A phenylalanine near the C-terminus of the flagellar basal body rod protein FlgB is the landmark of this site, a long helical surface mixing hydrophobic and charged side chains. The binder is a 77-residue miniprotein with two helices. All structures and binding effects here are computed, not measured, and may be mistaken.

Target: MFDSVTSLALESALDGLASRQRAIANNIANVNTPGYHARRVDFEAALTRSVANRDGKSAATTSTSLEPTRLDGSNVNLDTETLSNIDTVLRFQFATQAASGPFNSIRTALRSN

Starting binder, the first lead: SDDDEARIKLFSEKLKGILEDIEKLKAALEAVEDELDDDDDDDEKEKQKKLIKKAKDANKEASKQFSDKIEKLEELA

Modelled complex:
Amino acid sequence: MFDSVTSLALESALDGLASRQRAIANNIANVNTPGYHARRVDFEAALTRSVANRDGKSAATTSTSLEPTRLDGSNVNLDTETLSNIDTVLRFQFATQAASGPFNSIRTALRSN
Amino acid sequence: SDDDEARIKLFSEKLKGILEDIEKLKAALEAVEDELDDDDDDDEKEKQKKLIKKAKDANKEASKQFSDKIEKLEELA
């Protein structure tokens, strides 16, 4: 049985990570697109406050990167986006592992009955 | 309970969406890797190629783990 704050927090975290991953994919795909400004997704601070308030629901915030522009007007920093990609997929792996315990407990209970 | 089964299905659908997004990342990384010049006079491009390879490896590992997780979740549903 899932605690409702924990379940909502996991859902919120997965939504935030998915939004960040989509932004990173779009940034990398547009690294050579003139005038393109990278987007950045932040959610962890809001989620931490939400959990502390025993809520679990939180929304991500998307903002425009302030990295310097290149001659073509794009400000996509490939190193930054690539590092963010690695960090985001690691956080996905941690989040799915955190969720696996409750799902496995439910599976075991169902099979025992 | 019915609430637990609904949450398992929702989680599985989110993981499937993440897998689709990882495929877009793979394509974007490959396109950028193909655009990098092999000219040896650019040390910054060589560092970028190494970092891109690390990201490609991380995406591959994540795709495998998410696929395995989706299978296990569908067994529960």
């Amino acid at each position: 049985m899932f605690d409702s704050v924990t379940s909502l927090a996991l859902e919120s975290a997965l939504d935030g990570l998915a939004s960040r991953q989509r932004a990173i994919a779009n940034n990398i795909a547009n690294v050579n697109t003139p005038g393109y400004h990278a987007r950045r997704v932040d959610f962890e601070a809001a989620l931490t406050r939400s959990v502390a308030n025993r809520d679990g629901k939180s929304a991500a915030t998307t903002s425009t990167s302030l990295e310097p522009t290149r001659l073509d007007g794009s400000n996509v920093n490939l190193d930054t986006e690539t590092l963010s990609n690695i960090d985001t997929v690691l956080r996905f792996q941690f989040a799915t592992q955190a969720a696996s315990g409750p799902f496995n407990s439910i599976r075991t209970a169902l099979r025992s009955n | 309970s019915d609430d637990d089964e609904a949450r398992i299905k929702l989680f599985s659908e989110k993981l499937k969406g993440i897998l689709e997004d990882i495929e877009k990342l793979k394509a974007a990384l490959e396109a950028v890797e193909d655009e990098l010049d092999d000219d040896d006079d650019d040390d910054e491009k060589e560092k970028q190629k190494k970092l891109i390879k690390k990201a490609k490896d991380a995406n591959k590992e994540a795709s495998k783990q998410f696929s395995d997780k989706i299978e296990k979740l569908e067994e529960l549903a």

## Mutant 1: I8Y/V32Y/K69H/L76Y

The binder's Ile8, Val32 and Leu76 rest against the target's Phe103, Leu78 and Arg107, respectively, and its Lys69 hydrogen-bonds to FlgB's Ser100. Engineered into the current lead, these mutations greatly loosen predicted binding. No reliable pose emerges. Three tyrosines may be too bulky for these aliphatic positions.

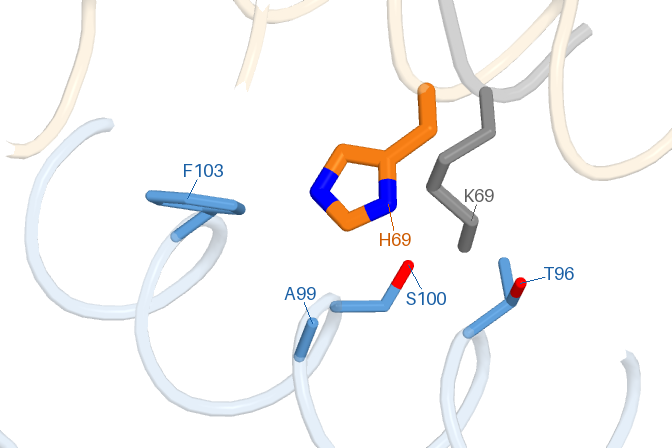
K69H near the target's Thr96, Ser100 and Phe103, with the old side chain gray, the new one orange and target residues blue. Each close-up shows one of several predicted models, with close polar atoms joined by dashes; some don't hold up in repeat predictions, and the text doesn't count them.

## Mutant 2: I8F/K14G

The binder's Ile8 meets FlgB's Phe103, while its Lys14 lies along the target's Glu11 and Leu14 and forms a salt bridge with Asp15. Predicted affinity falls far below the current lead's. The pose is uncertain, but glycine cannot keep the salt bridge and tends to destabilize helices.

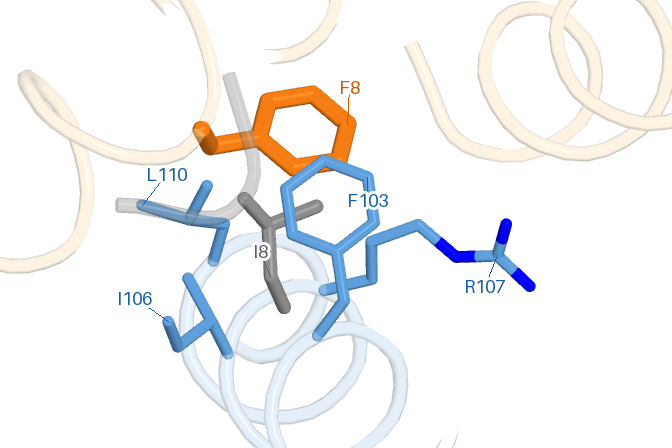
I8F with the target's Phe103, Ile106, Arg107 and Leu110.

## Mutant 3: A55S/L76R

On binder helix 2, Ala55 touches the target's Ile86 and Leu76 its Arg107. The predicted direction for binding is downward. The model cannot place the binder with confidence. An arginine facing FlgB's Arg107 might be repelled.

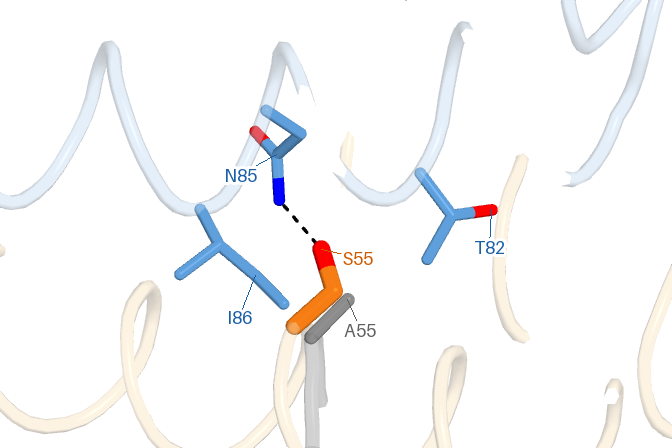
A55S with the target's Thr82, Asn85 and Ile86.

## Mutant 4: L25Y/A55G

The binder's Leu25 nestles among FlgB's Gln21, Ile24, Ala25 and Asn85, and its Ala55 meets the target's Ile86. Compared with the current lead, the pair produces much looser predicted binding. There is no dependable pose. Tyrosine may crowd its enclosed spot, while glycine removes a methyl contact.

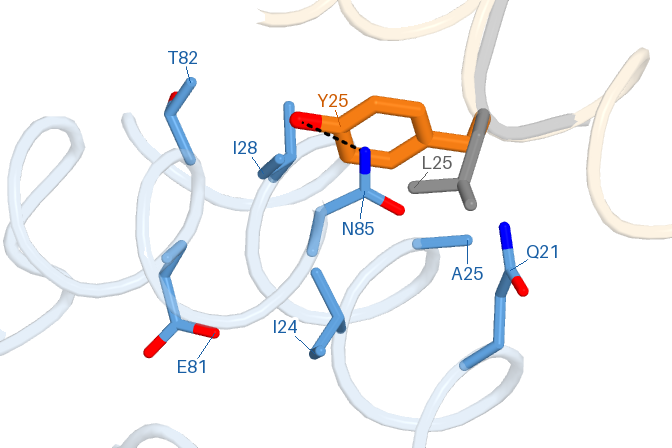
L25Y among the target's Gln21, Ile24, Ala25, Ile28 and Asn85.

## Mutant 5: A55S/A62L

These binder alanines touch the target's Ile86 and Val89, respectively. In the current lead, the mutations roughly preserve predicted binding, and they are not kept. Ser55 stays against FlgB's Ile86 and hydrogen-bonds to its Asn85, while Leu62 reaches its Val89 and Phe92. The binder's Leu25 loses the target's Ile24, perhaps offsetting the gains. Serine's tolerance here casts suspicion on L76R in mutant 3.

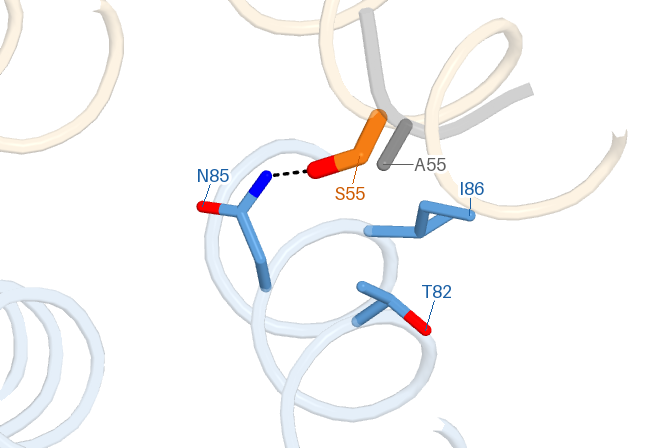
A55S beside the target's Thr82, Asn85 and Ile86.

## Mutant 6: A55E/F66L

The binder's Ala55 sits against FlgB's Ile86, and its Phe66 against the target's Phe92 and Thr96. Predicted affinity is diminished versus the current lead. The pose is unresolved. Glutamate may be too long and charged for this spot, and leucine gives up an aromatic contact.

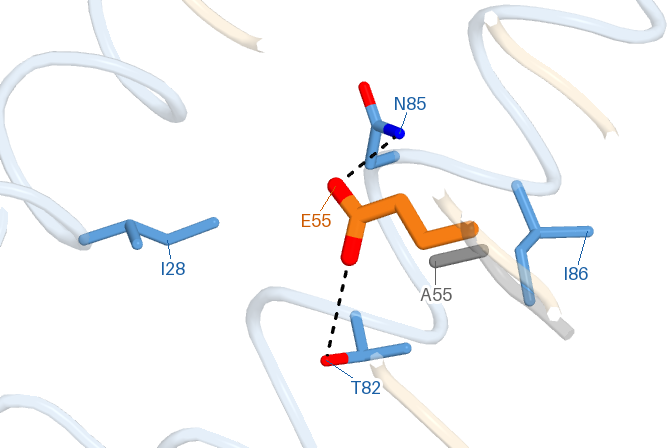
A55E with the target's Ile28, Thr82, Asn85 and Ile86.

## Mutant 7: D21Y/K69N

The binder's Asp21 touches the target's Gln21 and forms a salt bridge with Arg22, while its Lys69 hydrogen-bonds to FlgB's Ser100. Binding is predicted to move downward. No trustworthy pose results, but tyrosine cannot supply the charge and asparagine lacks lysine's reach.

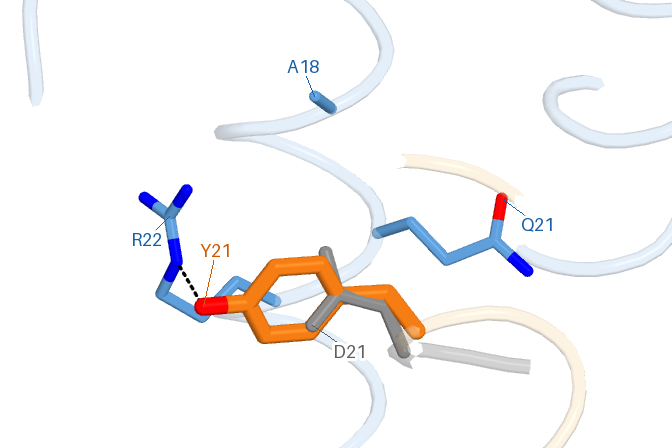
D21Y with the target's Ala18, Gln21 and Arg22.

## Mutant 8: K14R/D21W/A55Q/A58I

The binder's Lys14 and Asp21 pair with FlgB's Asp15 and Arg22. Its Ala55 touches the target's Ile86, and its Ala58 grazes Ile86 and Val89. The mutant produces far looser predicted binding than the current lead. Its placement is unclear. Every side chain grows and the acid at 21 disappears, so crowding and lost charge pairing are both plausible.

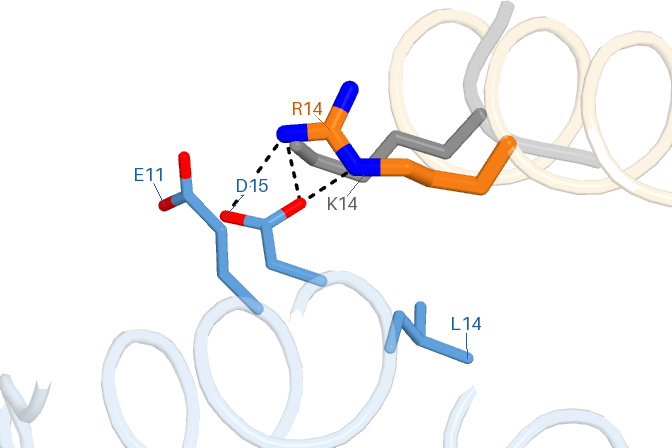
K14R with the target's Glu11, Leu14 and Asp15.

## Mutant 9: I22F/K47R

The binder's Ile22 only brushes FlgB's Gln21, and its Lys47 has no stable partner. Engineered into the current lead, the mutations tighten predicted binding, and this mutant becomes the lead. Phe22 settles against the target's Gln21 and Val89, and Arg47 forms a salt bridge with its Asp79. Either may outweigh the contacts lost with FlgB's Ser7, Leu14 and Ile24.

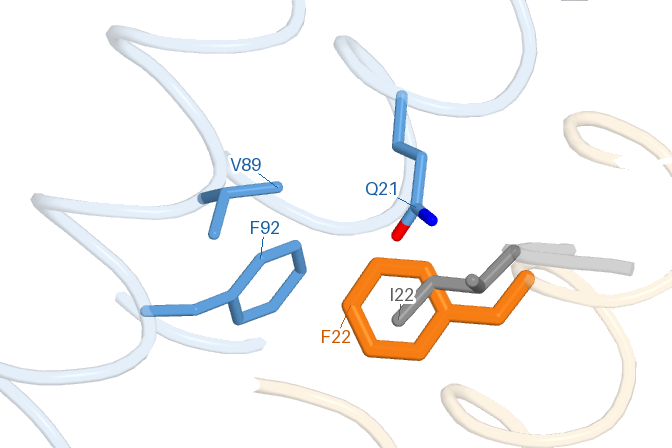
I22F with the target's Gln21, Val89 and Phe92.

## Mutant 10: F22L/N59Q

The binder's Phe22 contacts the target's Gln21 and Val89, and its Asn59 hydrogen-bonds to FlgB's Asn85. Predicted affinity drops below the current lead's. Leu22 keeps only the target's Gln21, and Gln59 loses the hydrogen bond, merely skimming its Val89. Leucine seems too short and glutamine too long, though their effects cannot be separated.

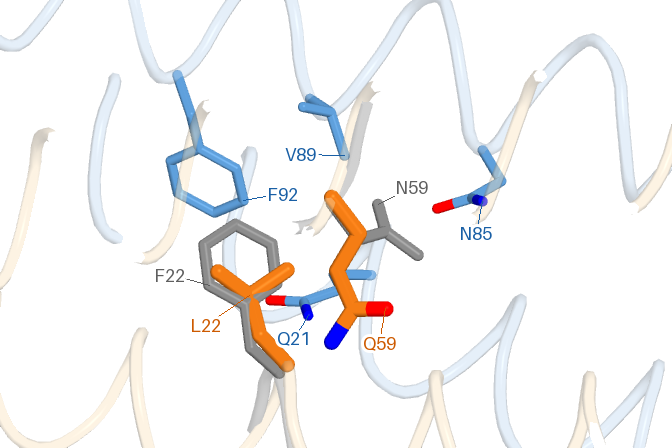
F22L/N59Q with the target's Gln21, Asn85, Val89 and Phe92.

## Mutant 11: K24D/L25A

The binder's Lys24 grazes FlgB's Ala25, while its Leu25 contacts the target's Gln21, Ala25 and Asn85. The predicted direction is upward, making this the new lead. Asp24 remains peripheral, and the binder's Ala25 keeps only FlgB's Gln21. However, its Phe22 now reaches the target's Phe92, and its Ile8 the target's Ile106. Less bulk at 25 may let the helix seat better, consistent with mutant 4, although the charge reversal could also contribute.

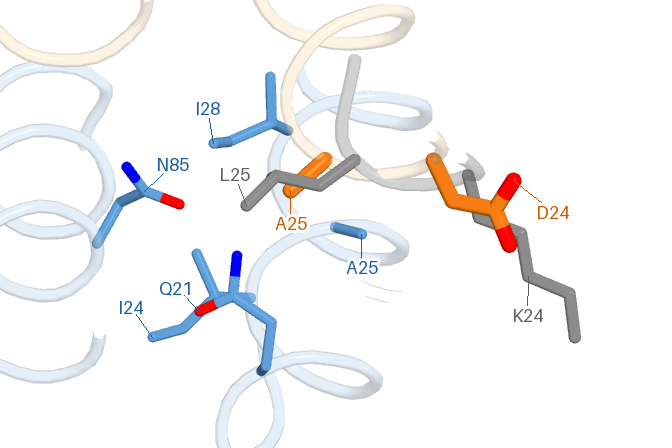
K24D/L25A with the target's Gln21, Ile24, Ala25, Ile28 and Asn85.

## Mutant 12: K14L/D21S/Q65N/K69E

The binder's Lys14 and Asp21 form salt bridges with FlgB's Asp15 and Arg22. Its Gln65 lightly touches the target's Gln93, Thr96 and Gln97, and its Lys69 leans on Thr96. Compared with the current lead, the mutant gives looser predicted binding. Asn65 stays marginal and Glu69 keeps the threonine contact. Leu14 and Ser21 still touch their partners but cannot pair with their charges, the likeliest cost.

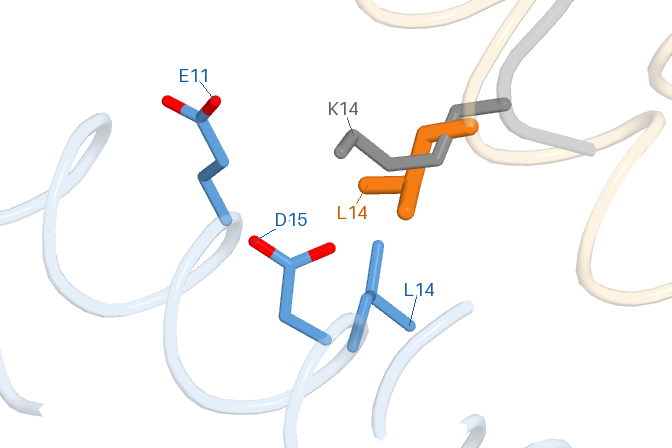
K14L with the target's Glu11, Leu14 and Asp15.

## Mutant 13: A28I/E35G/R47T/A55G

The binder's Ala28 fits against FlgB's Ile28 and Ala29, and its Glu35 hydrogen-bonds to the target's Asn32. Its Arg47 pairs with FlgB's Asp79, and its Ala55 meets the target's Ile86. These mutations sharply loosen the current lead's predicted binding. The new isoleucine meets FlgB's Ala25 instead, Gly35 and Thr47 lose their partners, and Gly55 hardly makes contact. Even the binder's distant Ile8 and Lys14 lose the target's Phe103 and Asp15, suggesting that the whole binder shifts.

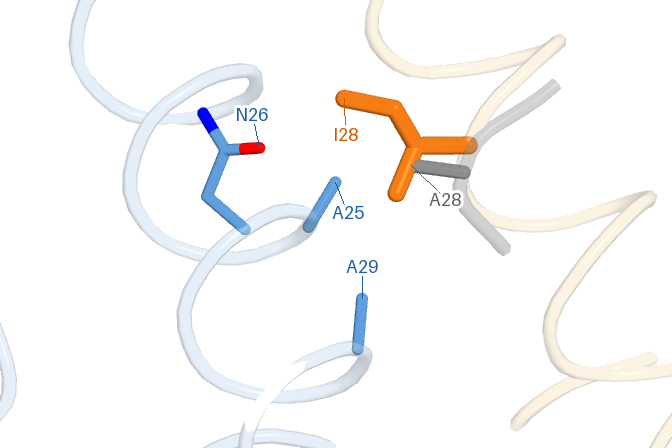
A28I with the target's Ala25, Asn26 and Ala29, the old binder laid onto the new pose.

## Mutant 14: D4L/I52V/A58K/A77L

The binder's Asp4 grazes FlgB's Ile106, its Ile52 the target's Leu78 and Thr82, and its Ala58 the target's Val89. Binder Ala77 has no steady partner. Predicted affinity improves, and this mutant takes over as the current lead. Leu4 now rests on FlgB's Ile106 and Val52 on its Leu78, while Lys58 and Leu77 add little contact. The binder's Lys54 gains the target's Ile86, and its Asn59 a hydrogen bond to the target's Gln21, though some contacts elsewhere lapse. Better hydrophobic matching is a plausible reason, but no mutation is isolated.

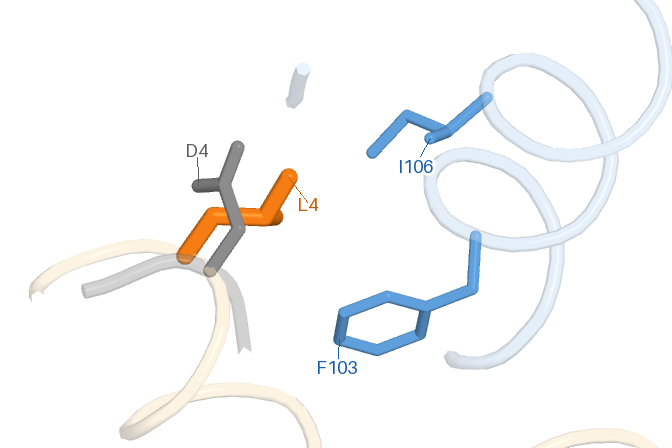
D4L with the target's Phe103 and Ile106.

## Mutant 15: R7W/K14F

The binder's Arg7 lies against FlgB's Met1 and Phe103, while its Lys14 touches the target's Glu11 and Leu14 and pairs with Asp15. Predicted binding heads steeply downward. Trp7 contacts the target's Phe2 and Phe103, and Phe14 its Leu14 and Asp15. The salt bridge is gone, and an aromatic ring probably makes a poor neighbor for the unpaired acid.

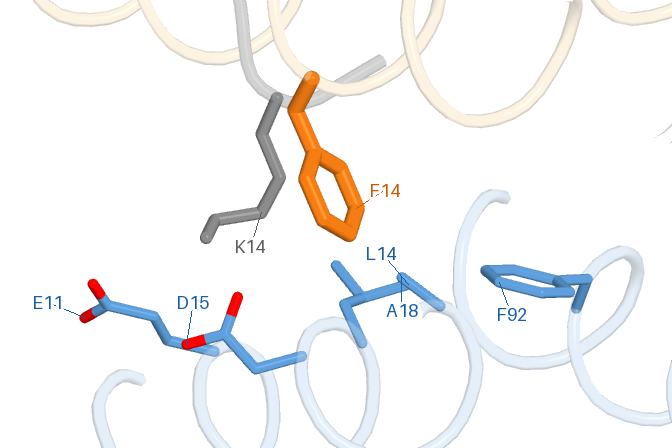
K14F with the target's Glu11, Leu14, Asp15, Ala18 and Phe92.

## Mutant 16: F11Y/L73R

The binder's Phe11 covers the target's Ala99, Ser100 and Phe103, and its Leu73 also meets that phenylalanine. Against the current lead, the pair produces much looser predicted binding. Tyr11 contacts FlgB's Leu14 instead, and Arg73 only skims its Thr96, Ala99 and Ser100. Both leave the target's Phe103, suggesting that this patch resists added polarity.

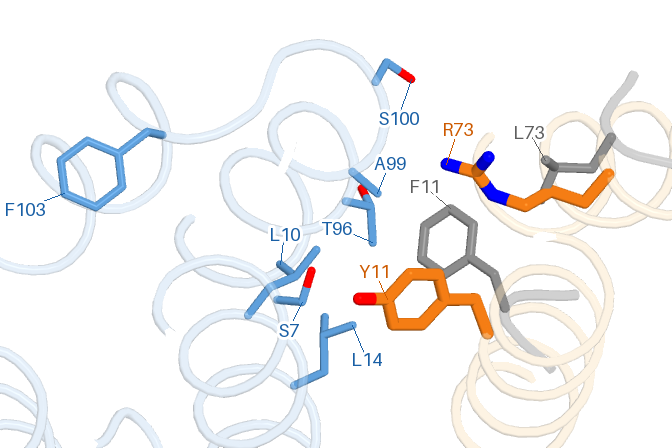
F11Y/L73R with the target's Leu14, Thr96, Ala99, Ser100 and Phe103.

## Mutant 17: I8L/F11Q/R47Y/Q48N

The binder's Ile8 and Phe11 both contact FlgB's Phe103. Its Arg47 pairs with the target's Asp79, and its Gln48 brushes Leu78 and Asp79 there. Engineered into the current lead, the mutations severely loosen predicted binding. No credible pose is found. Losing both the ring at 11 and the charge at 47 probably weakens opposite ends of the interface.

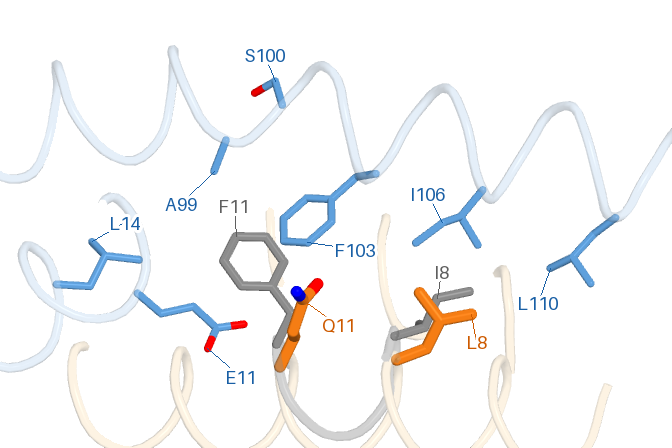
I8L/F11Q with the target's Leu14, Ala99, Ser100, Phe103 and Ile106.

## What FlgB wants from a binder

The best design is mutant 14, which carries D4L/I22F/K24D/L25A/K47R/I52V/A58K/A77L. Its interface is modelled with confidence, and its predicted binding is far better than the starting binder's.

Final binder: SDDLEARIKLFSEKLKGILEDFEDAKAALEAVEDELDDDDDDDEKERQKKLVKKAKDKNKEASKQFSDKIEKLEELL

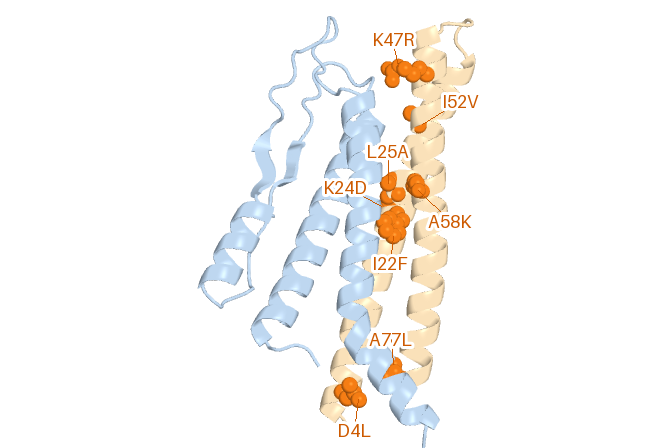
The whole final complex, with the target pale blue, the binder pale orange and side chains that differ from the start as orange spheres.

Mutations always come in groups here, so each position's role is inferred. The predictions favor nonpolar cover for the target's Phe103 and Ile106, supplied by the binder's Leu4, Ile8, Phe11 and Leu73. In the middle, they favor binder phenylalanines at 22 and 66 against FlgB's Val89, Phe92 and Thr96, with binder Asn59 hydrogen-bonding to the target's Gln21 and Asn85. Farther along, the binder's Val32 and Val52 meet FlgB's Leu78, and its Leu51 lies on the target's Thr82 and Leu83.

They also favor complementary charges: binder Lys14, Asp21 and Arg47 opposite the target's Asp15, Arg22 and Asp79. Small side chains appear to suit binder positions 25, 28 and 55, with alanine at each and serine tolerated at 55.

The changes to avoid, by these predictions, are neutralizing those charges, adding polarity at binder positions 11 or 73, putting an aromatic ring at 8, and placing glycine or a long side chain at 55.